Tuning an antibody Fv against a DUF4440 domain protein

The surface this antibody covers on its target, a DUF4440 domain-containing protein from Micrococcales, is a patchwork of helix, strand and loop. A helix ends in a short glycine-containing turn, and nearby strands and loops present a tyrosine and tryptophans among polar side chains.

Target sequence: MAGDVAELDSILADEFTLTHMTGYVQSKAEWLDAIDTGQMQYHRMETMEATINTEGTTPGLTARTLTDATIWGSRATWRLTLRSWFEPHEDEWVITRTVASTW

Starting heavy (HC) and light (LC) variable domains: VH: QVQLQQSDAELVKPGASVKISCKASGYTFTDDYMHWVKQKPEQGLEWIGYINPESGKTKYNEKFKGKATLTADKSSSTAYMQLNSLTSEDSAVYFCKMQSGSYWGQGTTLTVSS VL: DIVMTQSQKFMSTSLGNRVSVTCKASQNLYQVYAWFQQKPGQSPKTLIYSISPHISGVPDRFTGSGSGTDFTLTINNVQSEDLAEYFCQQIFRFPYTFGGGTKLEIK

Co-folded model of the target and the binder:
Amino acid sequence: MAGDVAELDSILADEFTLTHMTGYVQSKAEWLDAIDTGQMQYHRMETMEATINTEGTTPGLTARTLTDATIWGSRATWRLTLRSWFEPHEDEWVITRTVASTW
Amino acid sequence: QVQLQQSDAELVKPGASVKISCKASGYTFTDDYMHWVKQKPEQGLEWIGYINPESGKTKYNEKFKGKATLTADKSSSTAYMQLNSLTSEDSAVYFCKMQSGSYWGQGTTLTVSS
Amino acid sequence: DIVMTQSQKFMSTSLGNRVSVTCKASQNLYQVYAWFQQKPGQSPKTLIYSISPHISGVPDRFTGSGSGTDFTLTINNVQSEDLAEYFCQQIFRFPYTFGGGTKLEIK
């Protein structure tokens, strides 16, 4: 939906990348298009554990999630570890990179 | 339990049009995309396109632009594919399939014969 | 368009054997593909999404392997109900495309 894409657009840096559990690296534009075409559908996310890394100048978040999603046609509850990094942008924090793996 | 029930087999003349239906049940129809696939006898499978039932947005394989028109009716939870200007090359089994998961319709056989 | 090639059109085997159905893509799919089974007179059934951990209702004797452009569906301990045609499909880029199929016969 256009509203969901617009919200993601606002919290992601222009240079944002998503590394999928397969190792494929998507640009921001590619990921948002995949959501718009239904190749990626995110139905529900539940965070099980979260760890914040504040060392250095680039804050990070590592979260274990249960994500009900369709990922390239395959719908499942995915056990995903999401590692995300943040940078400041105009008085807000934006995500610059997220790396997904399985747990 | 998710089910996709397609309309019955069709026998039609060249030049006519046909509209194949795919009625969805067991899930919220507008929550997933519906795809259509063509299978010719003794040949491979071809992806025709999809429709997003929520928005009506479609995407077509270039080979089927002008041949197929995909629509959806939210109130009846039914997706439709219209095939125009039928020729013998359009004789095939046509399937609907949900984007997510492994749910296929049972197939609709179209025979175009003079 | 991404071309999916299944070079073997027919395969024959005996009950209990192991068989491998191969598929080659014209470009790297980053493991974004699927395998389908189609029994005579039936609609296709998804056996494997390569990125998915498991599909309910599919016997464990069906496994997928490979990477990049070369993919294999392995059927261990072949059973009589495995008489079918097997197709690969790439689901990485539109338009989605299928391999030509491999028919498995059981002697």
């Amino acid at each position: 939906m256009a509203g969901d894409v617009a919200e993601l657009d606002s919290i992601l840096a222009d240079e944002f990348t998503l590394t999928h559990m397969t190792g494929y690296v998507q640009s921001k534009a590619e990921w948002l298009d995949a959501i718009d075409t239904g190749q990626m559908q995110y139905h529900r996310m539940e965070t099980m554990e979260a760890t914040i890394n504040t060392e250095g100048t680039t804050p990070g978040l590592t979260a274990r999630t249960l994500t009900d999603a369709t990922i390239w046609g395959s719908r499942a509850t995915w056990r995903l570890t999401l590692r995300s990094w943040f940078e400041p942008h105009e008085d807000e924090w934006v995500i610059t990179r997220t790396v997904a793996s399985t747990w | 339990q998710v089910q996709l029930q397609q309309s019955d087999a069709e026998l039609v003349k060249p030049g006519a049009s046909v509209k194949i239906s795919c009625k969805a049940s067991g899930y919220t129809f507008t929550d997933d995309y519906m795809h259509w696939v063509k299978q010719k006898p003794e040949q491979g499978l071809e992806w025709i396109g999809y429709i997003n039932p929520e928005s009506g947005k479609t995407k077509y394989n270039e080979k089927f632009k002008g041949k197929a028109t995909l629509t959806a009716d939210k109130s009846s939870s039914t997706a439709y594919m219209q095939l125009n200007s039928l020729t013998s090359e359009d004789s095939a089994v046509y399937f609907c399939k949900m984007q997510s998961g492994s749910y296929w319709g049972q197939g609709t056989t179209l025979t175009v014969s003079s | 368009d991404i071309v999916m090639t299944q070079s073997q059109k027919f395969m024959s085997t005996s009950l209990g054997n192991r068989v491998s159905v191969t598929c080659k893509a014209s470009q790297n799919l980053y493991q974004v593909y699927a395998w389908f089974q189609q029994k005579p007179g039936q609609s296709p059934k998804t056996l494997i999404y390569s990125i998915s951990p498991h599909i309910s209702g599919v016997p464990d004797r069906f496994t997928g392997s490979g990477s990049g452009t070369d993919f294999t569906l392995t059927i261990n301990n072949v059973q009589s109900e495995d008489l079918a045609e097997y197709f690969c499909q790439q689901i990485f880029r539109f338009p989605y495309t299928f391999g030509g199929g491999t028919k498995l016969e059981i002697k």

Numbering runs sequentially along each chain, and residues labelled HC or LC belong to the binder. At the start, the HC mainly covers target D36, T37, G38, Q41 and T70, while the LC spreads across target Y24, Q39, W72 and W78. All structures and binding effects here come from computation, not from experiment. Each trial makes one or more swaps in the incumbent, the best design so far, and is compared with it.

Trial 1 makes the swap HC D31->R, and the modelled interface deteriorates. The aspartate, in CDR-H1, only grazes target Q41 and H43, and with arginine there is no reliable placement of the binder. A positive charge near target R75 may be unwelcome, but such faint contacts cannot establish the cause. The starting design remains the incumbent.

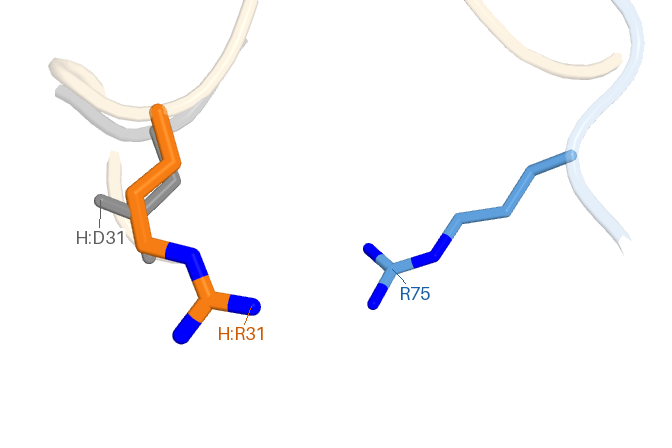
HC D31->R near target R75, with the old side chain in gray, the new one in orange and the target in blue. In every panel, a dashed line is a polar contact in that particular model; the discussion ignores those that don't recur across predictions.

With HC Y33->F, trial 2 comes out ahead in the prediction. This CDR-H1 tyrosine hydrogen-bonds to the backbone of target D36 and rests on T37, G38 and Q41. Phenylalanine gives up the bond and lies against target D36, T37 and G38. A buried hydroxyl has to repay the cost of shedding water, and this one perhaps does not. The incumbent now carries HC F33.

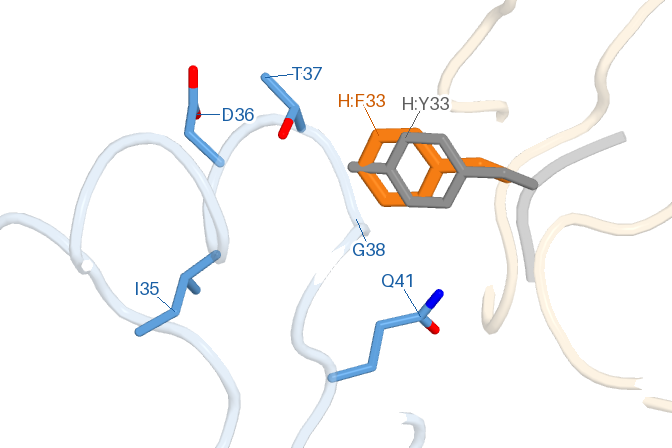
HC Y33->F beside target D36, T37, G38 and Q41.

Trial 3 tries HC S100->T, and the modelled interface deteriorates sharply. In the incumbent, this CDR-H3 serine hydrogen-bonds to target Q41 and T70 and sits against T70 and R75. Threonine keeps the hydroxyl and adds just a methyl, yet no dependable complex emerges. The site probably lacks room for a branched side chain, and serine stays.

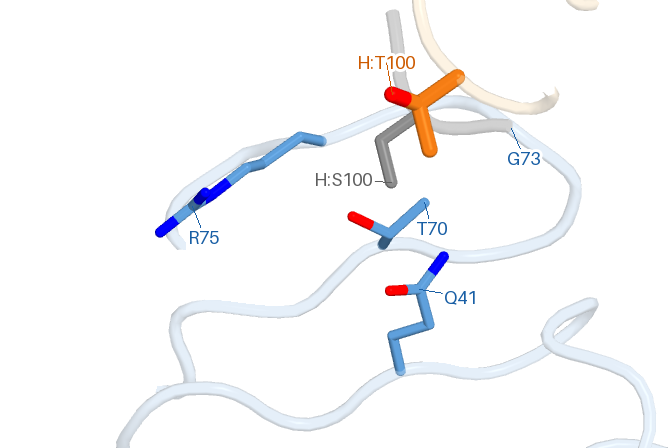
HC S100->T among target Q41, T70, G73 and R75.

LC Y96->F puts trial 4 behind in the prediction. The CDR-L3 tyrosine forms a hydrogen bond with target Q39, which phenylalanine scarcely reaches. This is the same chemical change as in trial 2, but here the hydroxyl appears to supply the residue's useful contact, so the tyrosine is kept.

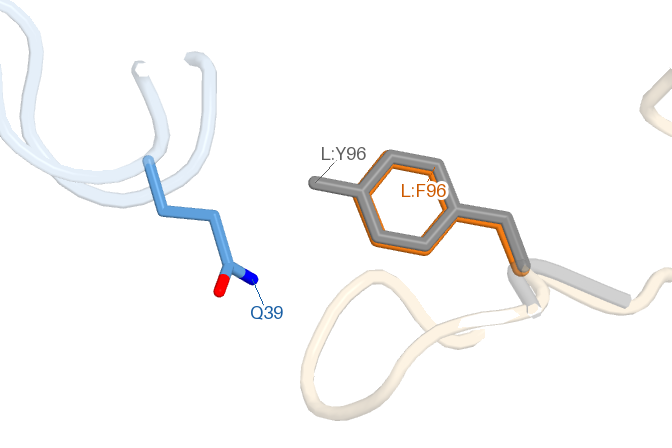
LC Y96->F next to target Q39.

In trial 5, HC S100->Q falls far behind in the prediction. Glutamine can donate and accept hydrogen bonds, but the serine's links to target Q41 and T70 give way to a complex that cannot be modelled with confidence. Polarity alone seems insufficient when the side chain is longer. The swap is dropped.

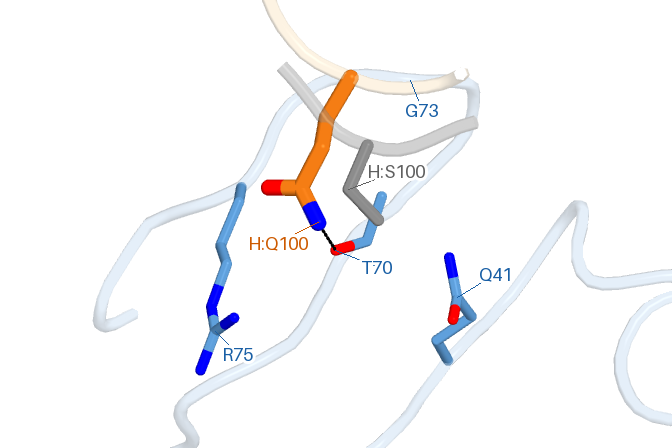
HC S100->Q with target Q41, T70, G73 and R75.

Trial 6 pairs HC Y50->S with LC I91->L, and the modelled interface deteriorates. The CDR-H2 tyrosine leans on target T37, whereas serine makes no lasting contact. In CDR-L3, leucine keeps the backbone hydrogen bond to target Q39 but loses isoleucine's packing on W72. HC F33 gains contact with target Q41. Either loss of packing could explain the result, and neither swap is kept.

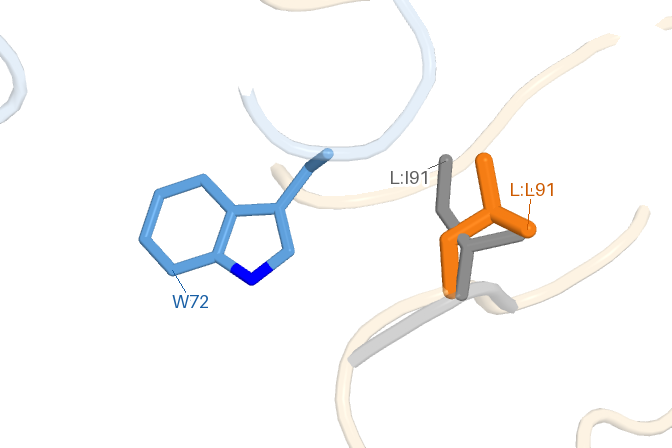
LC I91->L beside target W72.

HC F33->Y and LC F92->L together leave trial 7 behind in the prediction. The restored tyrosine covers target T37, G38 and Q41, now bonding to the G38 backbone. The CDR-L3 leucine retains packing on target Y24 and the backbone bond to Q39, and adds W72. Among other shifts, HC S100 loses its bond to target T70. Undoing trial 2 may account for the setback, so the leucine's own effect is unclear. The incumbent stands.

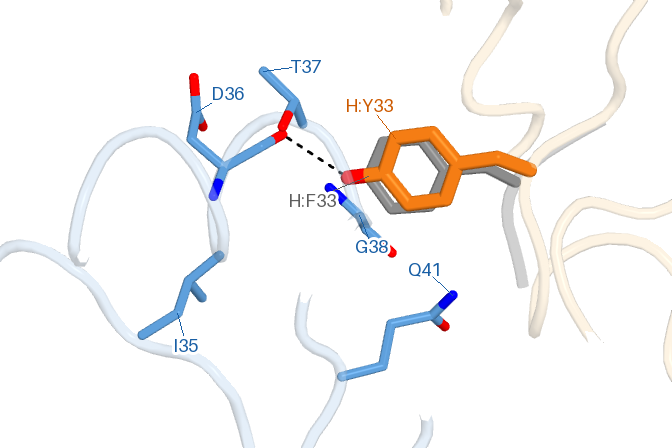
HC F33->Y beside target D36, T37, G38 and Q41.

Trial 8 introduces LC Y30->M, and the modelled interface is essentially unchanged. Tyrosine and methionine both lie against target Y24 from CDR-L1. A flexible, nonpolar side chain can cover an aromatic surface too, which suggests that this contact does not require a ring. With no clear gain, the incumbent keeps its tyrosine.

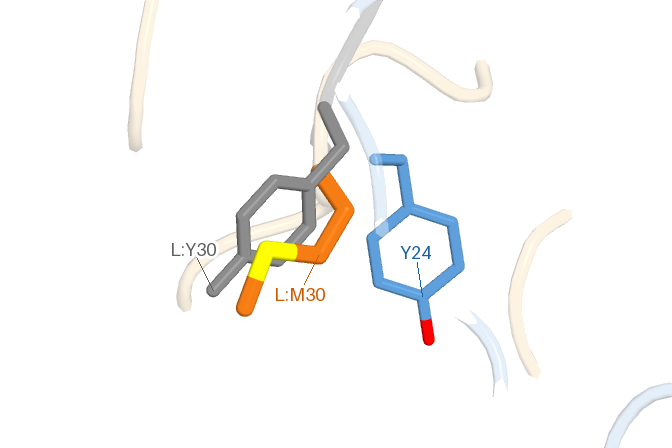
LC Y30->M against target Y24.

The swap in trial 9 is HC S100->Y, and the modelled interface deteriorates severely. In place of serine's close fit with target Q41, T70 and R75, there is no credible binding arrangement. Threonine, glutamine and tyrosine all offer hydrogen-bonding groups and all are larger than serine, making size the likeliest shared problem. Serine remains.

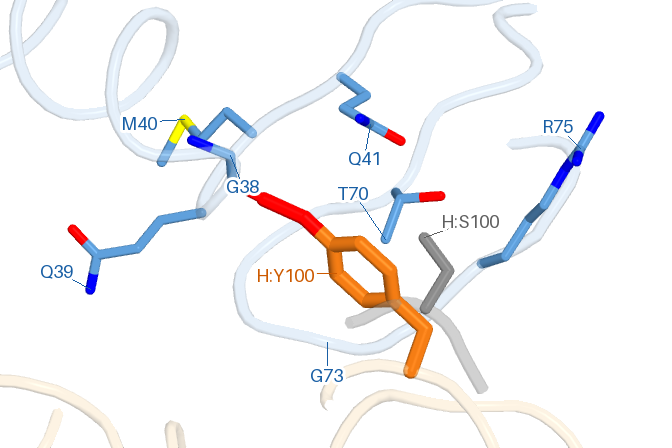
HC S100->Y amid target G38, Q39, Q41, T70, G73 and R75.

For trial 10, LC F94->S comes out far behind in the prediction. The CDR-L3 phenylalanine presses against target T37 and Q39, and with serine the binder's position becomes uncertain. Even polar residues have carbon surfaces that a ring can bury, and serine is presumably too small to cover them. The phenylalanine is retained.

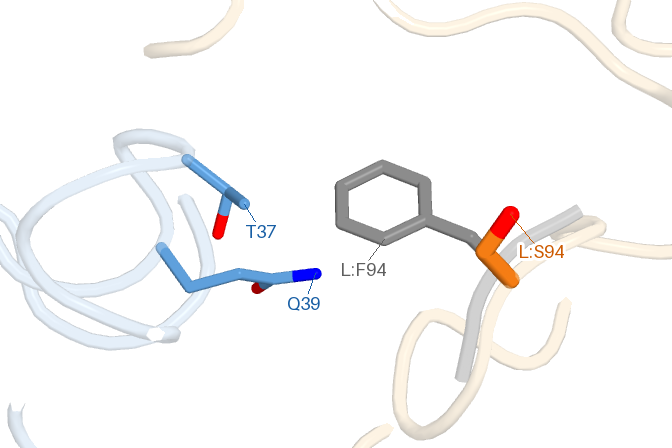
LC F94->S beside target T37 and Q39.

Trial 11, LC Y49->W, finishes about level in the prediction. This framework position lies over target G73 and S74 with either side chain. The larger ring seems to fit, but it finds no new partner, and the incumbent is unchanged.

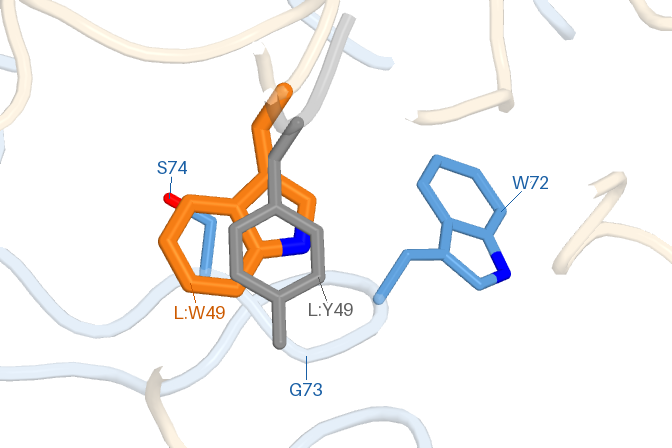
LC Y49->W near target W72, G73 and S74.

When trial 12 makes the swap HC Q99->N, the modelled interface improves. The CDR-H3 glutamine packs against target G38 and hydrogen-bonds to its backbone. Asparagine, one methylene shorter, keeps the bond without the packing, while HC F33 gains contact with target Q41. The shorter amide may hold the same bond with less lost flexibility and let its neighbors settle. HC N99 joins the incumbent.

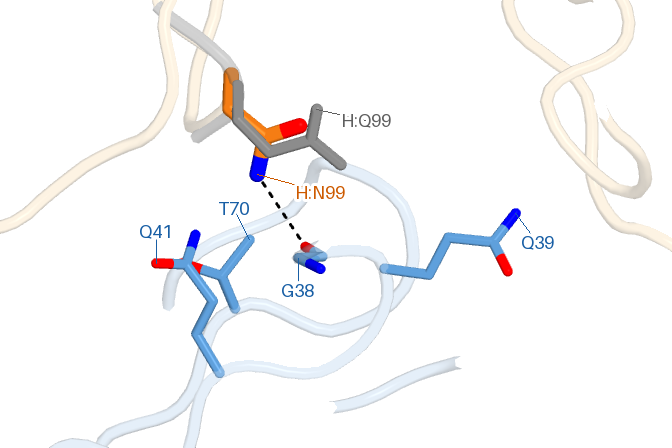
HC Q99->N with target G38, Q39, Q41 and T70.

Trial 13 tests HC D32->L and comes out behind in the prediction. The CDR-H1 aspartate hydrogen-bonds to target Q41, while leucine merely brushes Q41 and T70. HC D31 and HC N99 pick up bonds to target Q41, and HC D31 forms a salt bridge with R75. However, HC S100 loses its bonds to target Q41 and T70, and HC G101 its backbone bond to G73. The aspartate appears to organize this polar network, and it stays.

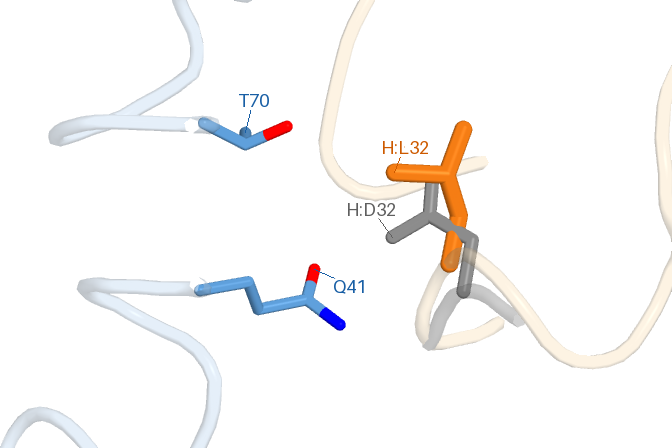
HC D32->L near target Q41 and T70.

Trial 14 combines LC Y30->H with LC I91->L, and the modelled interface improves. Histidine takes over the packing on target Y24. Leucine again keeps the backbone bond to target Q39 and lets go of W72, while HC S100 picks up packing on R75. The contacts do not clearly explain the gain, and neither swap can be credited alone. Still, the leucine can evidently be accommodated, which points toward HC Y50->S as the trouble in trial 6. Both new residues enter the incumbent.

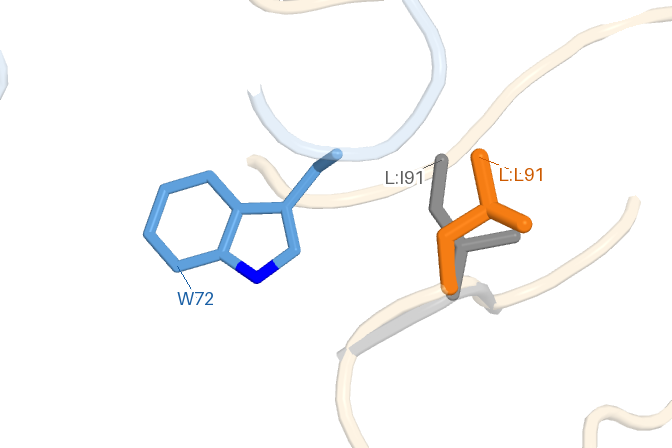
LC I91->L shown with target W72.

With LC F92->Q in trial 15, the modelled interface deteriorates greatly. Phenylalanine lies on target Y24 and bonds to Q39 through its backbone, but glutamine keeps only a glancing contact with Q39. Next door, LC R93 loses its hydrogen bond to target Y24 and its salt bridge with E30. LC I51 gains contact with target I71. Nonpolar packing at LC position 92, which leucine also supplied, probably holds this part of CDR-L3 in place. The swap is discarded.

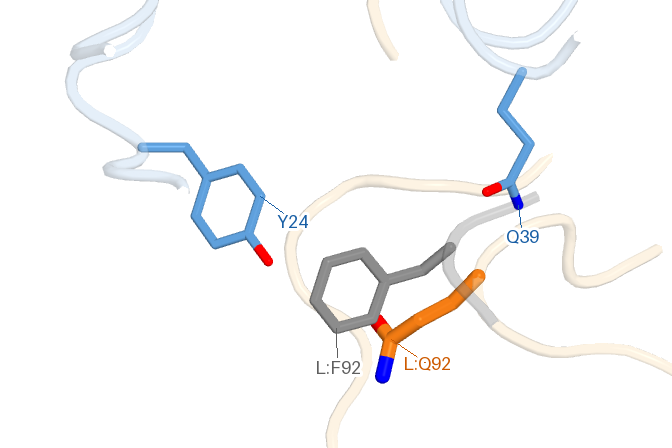
LC F92->Q beside target Y24 and Q39.

HC F33->T leaves trial 16 far behind in the prediction. The ring spans target T37, G38 and Q41, while threonine hardly reaches Q41. HC Y50 gains a bond to the target T37 backbone, but HC S100 loses its bonds to Q41 and T70, and LC I51 slips off M21. A broad ring seems to matter here, both for covering the turn and for seating nearby loops. Phenylalanine stays.

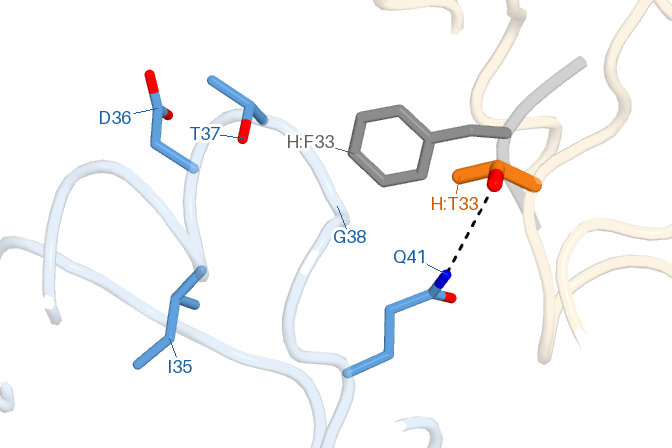
HC F33->T beside target D36, T37, G38 and Q41.

In trial 17, LC S52->L and LC Y96->F come out behind in the prediction. The CDR-L2 swap trades a hydrogen bond with target S74 for packing on W78, and the phenylalanine again lacks the bond to Q39. LC I51 shifts from target M21, T22 and W72 toward I71 and S74. Since LC Y96->F was unfavorable alone, the leucine's contribution is unresolved. Neither swap is carried forward.

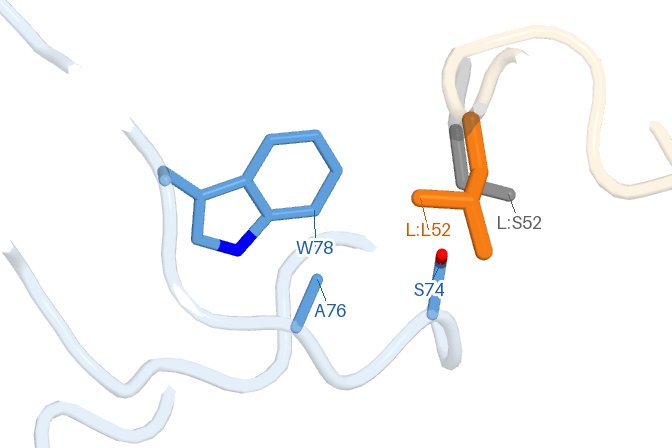
LC S52->L near target S74, A76 and W78.

Trial 18 joins HC N99->S to LC Y96->L, and the modelled interface deteriorates. Serine only skims target G38, Q41 and G73, losing the bond to the G38 backbone, and leucine has no stable contact to replace the bond to Q39. HC S100 also loses its bond to target Q41, and LC I51 shifts again. Both new side chains seem to lack the reach or chemistry for the old bonds, though their effects cannot be separated. The incumbent holds.

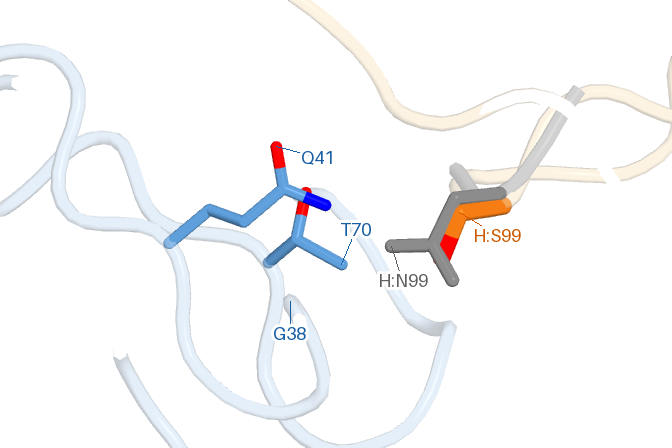
HC N99->S with target G38, Q41 and T70.

The best design overall is the one from trial 14, carrying HC Y33->F, HC Q99->N, LC Y30->H and LC I91->L. It comes out far ahead of the start in the prediction, although confidence in its modelled interface is only moderate.

Final sequences: VH: QVQLQQSDAELVKPGASVKISCKASGYTFTDDFMHWVKQKPEQGLEWIGYINPESGKTKYNEKFKGKATLTADKSSSTAYMQLNSLTSEDSAVYFCKMNSGSYWGQGTTLTVSS VL: DIVMTQSQKFMSTSLGNRVSVTCKASQNLHQVYAWFQQKPGQSPKTLIYSISPHISGVPDRFTGSGSGTDFTLTINNVQSEDLAEYFCQQLFRFPYTFGGGTKLEIK

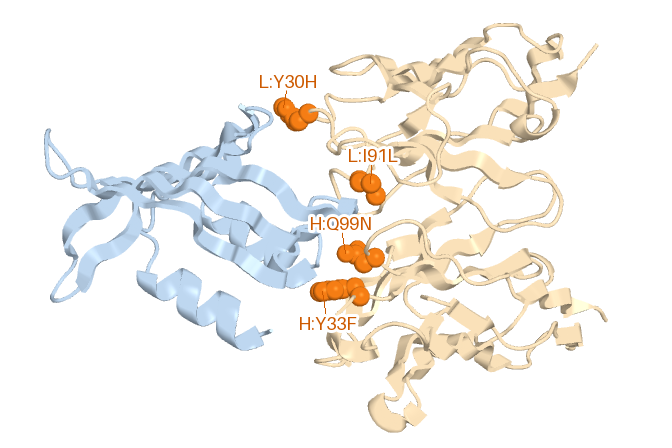
The final complex, with the target in pale blue, the binder in pale orange and the side chains that differ from the start as orange spheres.

For this target, the predictions favor aromatic cover over the stretch from T37 to Q41: phenylalanine at HC 33 and LC 94 and, less certainly, tyrosine at HC 50. Target Y24 is best served by nonpolar packing from LC F92, which appears to support the links from LC R93 to target Y24 and E30. Around these, the predictions favor polar groups of just the right reach: HC D32 for target Q41, HC N99 for the G38 backbone, HC S100 for Q41 and T70, and the hydroxyl of LC Y96 for Q39. LC positions 30 and 49 look more tolerant, while contacts such as the salt bridge from HC K57 to target D36 remain untested.

The predictions argue against enlarging HC S100, putting small or polar side chains at HC 33, LC 92 or LC 94, removing the hydrogen-bonding groups of HC D32 or LC Y96, and placing arginine at HC 31.